User: My target is a rubrerythrin diiron-binding domain-containing protein from Bacillota: MSVKWNGTKLVKLIADNEIKVAELYRTMAKEVNKGIGVQFFENLAKDEERHNMIYAALLGKVPDVGDVELDEDDAKYLDLLIDNNFLNDSEAVIAKARALFDKSQVFDIAERVETDSVMFVTELARVYPDLAKGDLATILKEEKKHLRTILEKKTDRSIFRIGM

My starting design is an 81-residue minibinder: DEAEREDLRFQRLDILRFMMKTLVYMRPLLQDPDMAELYREILAYAKELRADPGISVAAAAARVKAKKERYDRLMDEIEAR

Predicted starting complex, target first:
Amino acid sequence: MSVKWNGTKLVKLIADNEIKVAELYRTMAKEVNKGIGVQFFENLAKDEERHNMIYAALLGKVPDVGDVELDEDDAKYLDLLIDNNFLNDSEAVIAKARALFDKSQVFDIAERVETDSVMFVTELARVYPDLAKGDLATILKEEKKHLRTILEKKTDRSIFRIGM
Amino acid sequence: DEAEREDLRFQRLDILRFMMKTLVYMRPLLQDPDMAELYREILAYAKELRADPGISVAAAAARVKAKKERYDRLMDEIEAR
């Protein structure tokens, strides 16, 4: 029940997502329009732009990350993960952020994108452990820090959520 | 209405993402045959939900709630051992 699977599409997805997330965070900075919040989202955008440059360099050196042997269910899971990327329609996500009546709800959107970022990099590192060394490990650590920081800000603003 | 359709689309994505996150938590537990069966059921339903826009948000939410309740029961059983 092993199948061949190639993660080049996942690396490209993650790289594309970093630019989309950076644009989203700069939009959120404009929408929150208050000192510390502006700088908070602008700093996140800068981190994601730096991550994009790292992935672009990787794809320039290794344009095909190669086939791996995976269990059939694991390959189906990874394909579904790629297909369900929240930022596949980033224009709609950015439009949603602009349209929020309660602008504190940008943190709900930020949580979803940071959760995806952590998940995608974690899965890439699992399937391609040789790629996970150095820069990817640093990126994963930074994405986890982003998610923790977003969750802390949501706790101050929302009594709902998570796990439903 | 266009805004309502877009909101429902994002709610479907949230349900899919919840299932995918649950699958990650289940991965180290797959030596348990009941957990492995539930894992495959959740994965199959996530694929079905992705492929069939006719499945309503309400139907998807109800189905995922049932799977989560079964996951919680299996976790309780494992922790009691």

How does it sit on the target?

Expert: It has no reliably predicted placement, so its contacts are unknown. All structures and binding effects here are computed, not measured in a laboratory. Each variant is compared with the parent sequence, meaning the best design so far.

User: Should I expect the binder replacement Asp14Lys to leave binding intact, or change it?

Expert: Change it, for the worse, in the prediction. This reverses a charge on helix 1, but neither version docks reliably enough to show why that hurts.

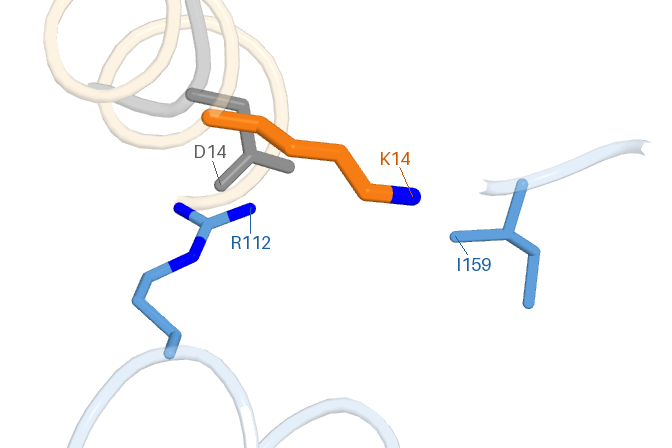
Asp14Lys, with the old side chain gray, the new one orange, and target Arg112 and Ile159 blue. Here and below, any dashes link polar atoms that lie close in one sampled model; the text follows the consensus of the predictions, so the two can differ.

User: Will Ala46Val let the binder engage more strongly?

Expert: No, predicted binding is about as strong. A bulkier side chain here on helix 2 leaves the placement unresolved.

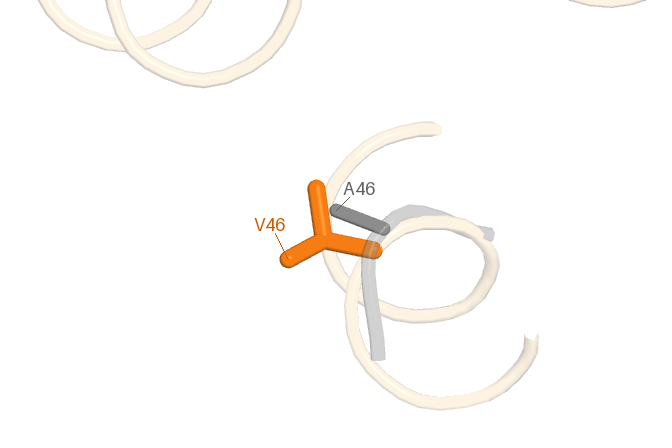
Ala46Val, with the old binder overlaid on the new pose and no target residue near enough to draw.

User: Leu23Trp: good idea or bad idea for binding?

Expert: Bad idea; predicted binding drops. Helix 1 gains a large aromatic ring, but there are no dependable contacts to explain the loss.

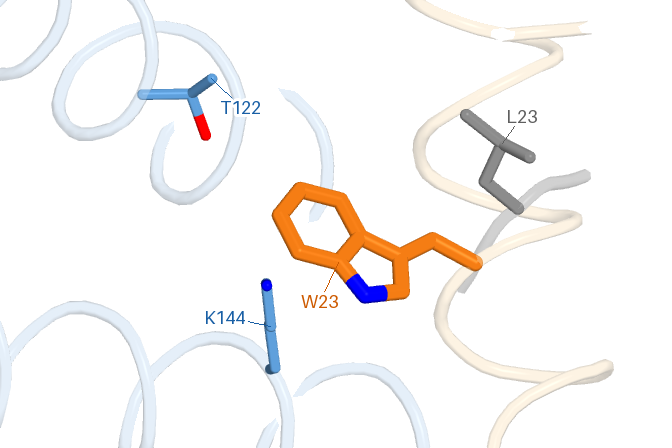
Leu23Trp with target Thr122 and Lys144, the old binder overlaid on the new pose.

User: Should I expect Asp14Leu to change binding?

Expert: Yes, for the worse, as modelled. Both lysine and leucine fall short of aspartate, suggesting its negative charge is useful, though the placement remains uncertain.

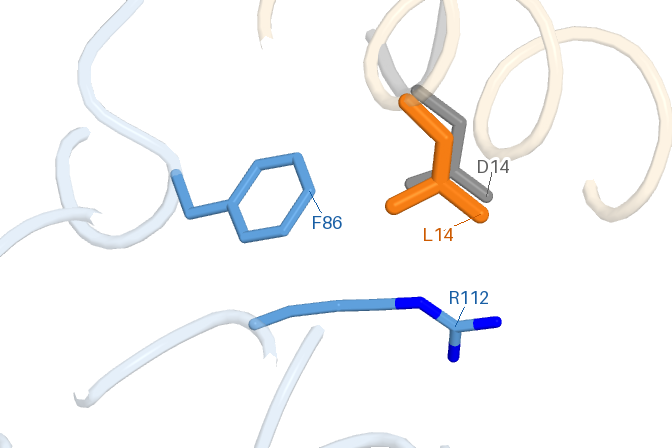
Asp14Leu with target Phe86 and Arg112.

User: Will Arg50Ile strengthen binding?

Expert: No, it is predicted to weaken it. Helix 2 trades a long, positive side chain for a branched hydrophobic one. Without a settled pose, the cause is unclear.

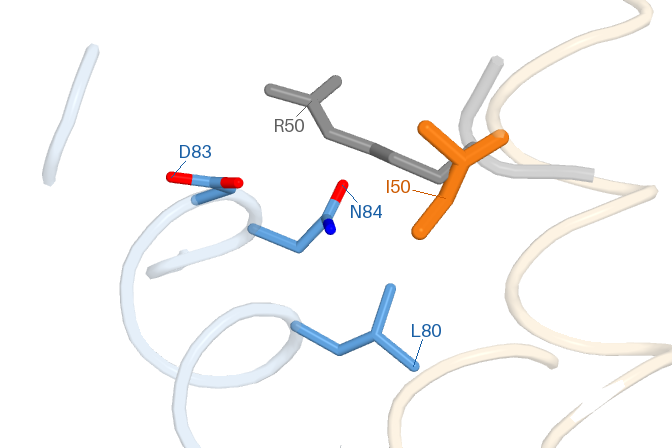
Arg50Ile with target Leu80, Asp83 and Asn84.

User: Is Lys47Arg a good idea or a bad one?

Expert: Good idea; predicted affinity rises greatly, and this becomes the parent sequence. The binder now has a credible placement, with Arg47 on helix 2 resting against target Lys76. Arginine's broad, flat end may pack better than lysine's, but the two neighbors are both positive, so this contact hardly explains so large a gain.

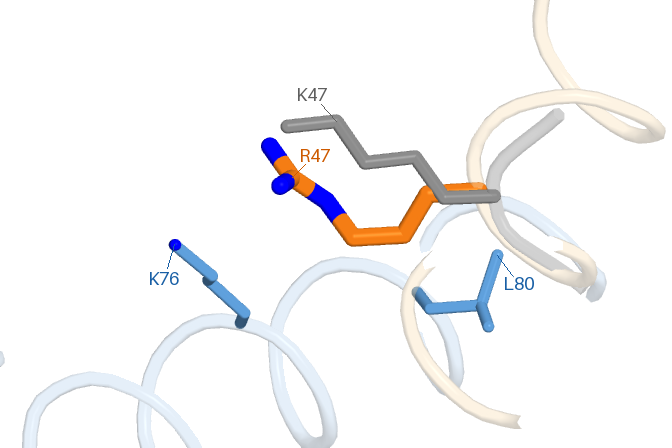
Lys47Arg with target Lys76 and Leu80.

User: Does Leu13Gln leave binding intact, or change it?

Expert: It changes predicted binding for the better, and is carried forward. Leucine on helix 1 touches target Phe86. Glutamine instead lies against target Asn84, hydrogen bonding to its side chain and backbone, while its own backbone also bonds to that residue. Binder Arg17 and Lys21 gain packing against target Thr115 and Met119, respectively, so the benefit may extend beyond the new amide.

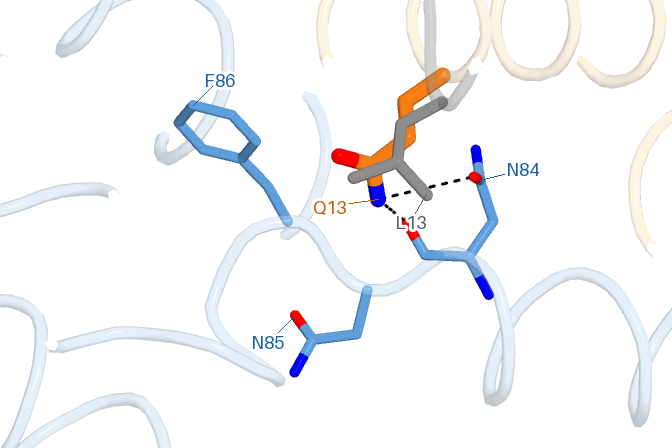
Leu13Gln with target Asn84, Asn85 and Phe86.

User: Will Glu6Tyr make the binder hold more tightly?

Expert: No, about as tightly in the model. Glutamate sits near the similarly negative target Asp89, whereas tyrosine touches target Ala92. Removing that possible repulsion brings no clear benefit, so Glu6 stays.

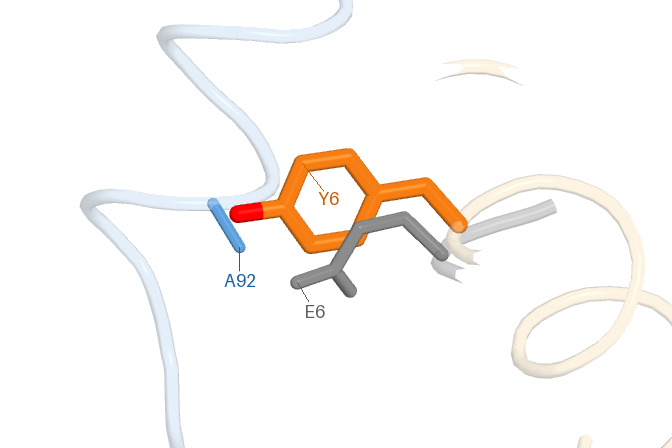
Glu6Tyr with target Ala92.

User: Arg9Leu: good or bad for binding?

Expert: Bad; computed binding drops. Arginine's salt bridge to target Asp89 disappears, and leucine finds no lasting partner. Binder Gln13 also loses its hydrogen bond to the target Asn84 backbone. These losses probably outweigh new packing between binder Arg40 and target Asp73.

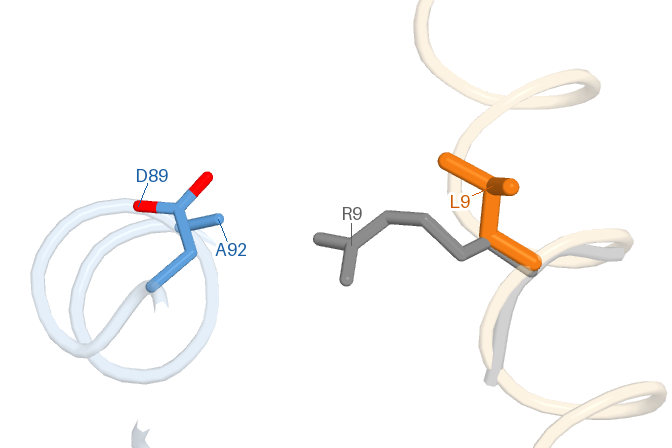
Arg9Leu with target Asp89 and Ala92.

User: Should I expect Gln13His to preserve binding or alter it?

Expert: Preserve it, by prediction. Histidine still packs against target Asn84 and bonds to its backbone, while adding contact with target Phe86 and a hydrogen bond to target Asp116. Losses, including binder Arg9's salt bridge, may offset those gains. Gln13 stays.

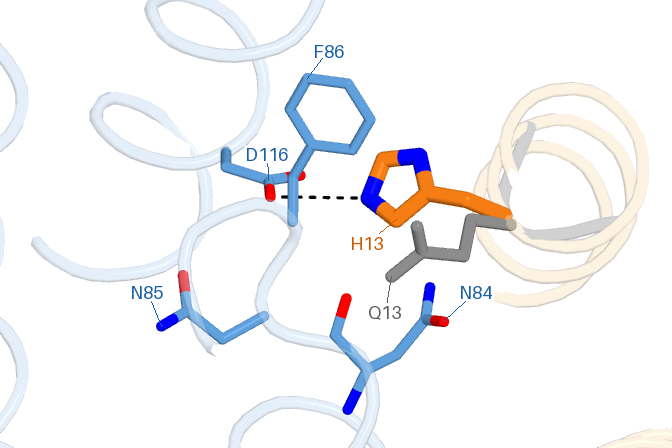
Gln13His with target Asn84, Asn85, Phe86 and Asp116.

User: Will Leu23Glu let it engage more strongly?

Expert: No, far less strongly in the prediction, and the binder no longer docks reliably. Leucine lies against target Tyr77. Glutamate probably suits that aromatic surface poorly, because burying a charge means stripping away its water.

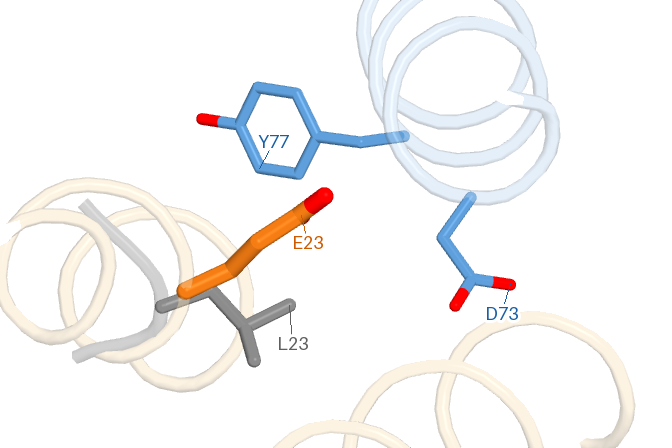
Leu23Glu overlaid on the parent sequence's pose, with target Asp73 and Tyr77.

User: How about Phe10Gln, good idea or bad?

Expert: Neither, really. Predicted binding holds steady. Phenylalanine packs against target Phe86, Val93 and Lys96, while glutamine hydrogen bonds to target Lys96 and Arg112. Those bonds and new packing elsewhere may compensate for the missing ring and the salt bridges lost by binder Asp7 and Arg9. Phe10 stays.

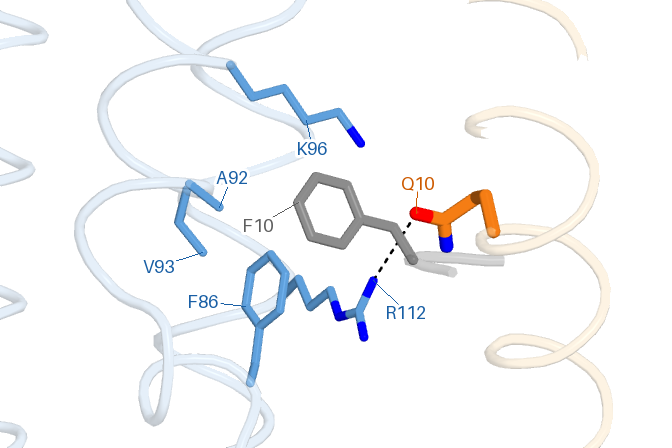
Phe10Gln with target Phe86, Ala92, Val93, Lys96 and Arg112.

User: Would Arg17Lys leave binding intact, or change it?

Expert: Leave it intact, as modelled. Both side chains form a salt bridge with target Asp116 and touch target Met119, which may be what matters here. Lysine loses packing against target Thr115 but avoids the like charge of target Arg112. The parent sequence keeps arginine.

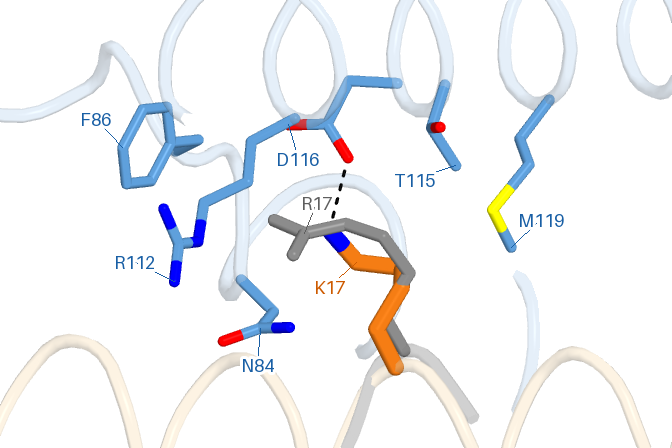
Arg17Lys with target residues including Arg112, Thr115, Asp116 and Met119.

User: Will Leu16Val give stronger binding?

Expert: Yes, stronger in the prediction, and it joins the parent sequence. Both side chains touch target Leu80 and Asn84, so the gains appear elsewhere: binder Phe10, Arg47 and Arg50 now pack against target Ala92, Leu80 and Asn84, respectively. The smaller valine may let both helices settle closer.

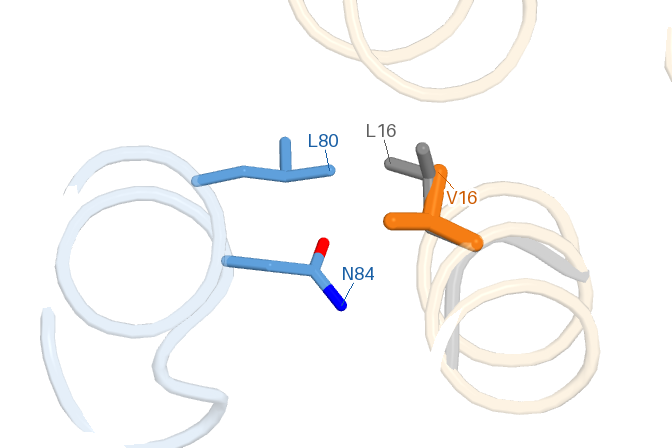
Leu16Val with target Leu80 and Asn84.

User: Gln13Leu: good idea or bad?

Expert: Neither; expected binding holds steady, and Gln13 stays. Leucine gives up the hydrogen bond to the target Asn84 backbone but still touches that residue and regains target Phe86. Glutamine's earlier advantage thus seems to depend on its surroundings, which now include binder Val16.

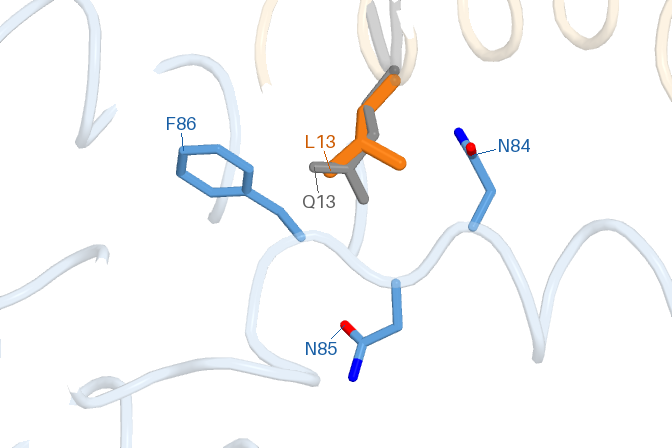
Gln13Leu with target Asn84, Asn85 and Phe86.

User: Should I expect Phe10Ile to change binding?

Expert: No, predicted binding stays intact. On the target, isoleucine keeps contact with Phe86 and Lys96, loses Ala92 and Val93, and adds Arg112. Binder Arg9 loses its salt bridge. The aromatic ring appears dispensable, though the replacement is not carried forward.

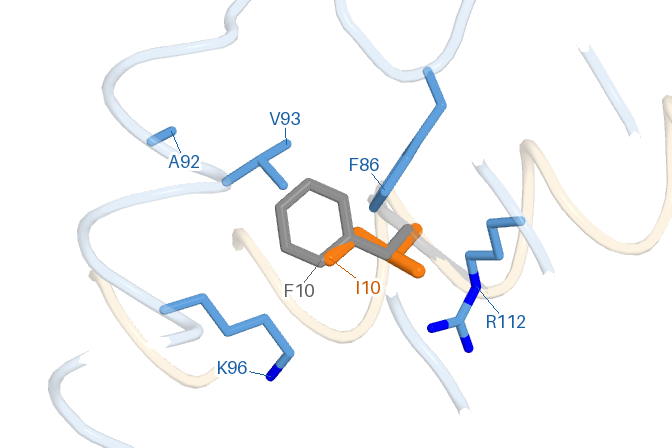
Phe10Ile with target Phe86, Ala92, Val93, Lys96 and Arg112.

User: Which design comes out best overall?

Expert: Leu13Gln/Leu16Val/Lys47Arg, which has a confidently modelled interface and is predicted to bind far better than the start: DEAEREDLRFQRQDIVRFMMKTLVYMRPLLQDPDMAELYREILAYARELRADPGISVAAAAARVKAKKERYDRLMDEIEAR

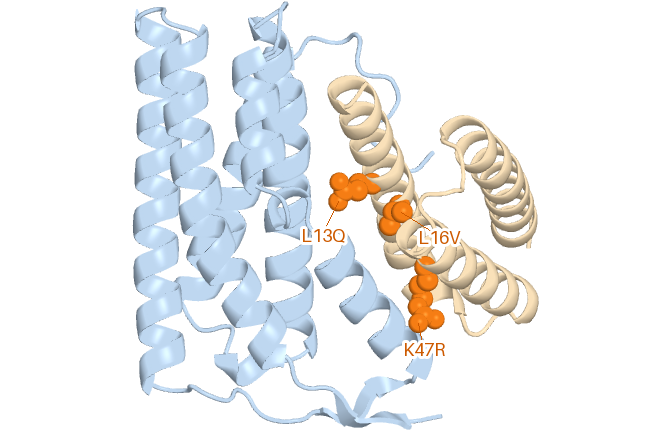
The final complex, with the target pale blue, the binder pale orange, and side chains differing from the start as orange spheres.

User: What does this target want from a binder?

Expert: The predictions favor a hydrophobic center on helix 1, where Val16, Met20 and Leu23 cover target Tyr77, Leu80 and Leu81, with compact valine preferred to leucine at 16. On helix 2, they strongly favor arginine over lysine at 47, which joins Leu43 against target Lys76.

Complementary charges surround that center. Binder Arg9, Arg17 and Arg50 pair with target Asp89, Asp116 and Asp83, respectively, and binder Arg27 with target Asp74 and Glu123. Binder Asp7 and Asp14 pair with target Lys96 and Arg112.

Some binder positions are forgiving: 10 accepts phenylalanine, isoleucine or glutamine, 17 accepts lysine, and 13 takes glutamine, histidine or, alongside Val16, leucine. The predictions disfavor glutamate at 23 most of all, and also leucine at 9. Tryptophan at 23, isoleucine at 50, and lysine or leucine at 14 fare worse too, though only in a design without a reliable pose were they tried.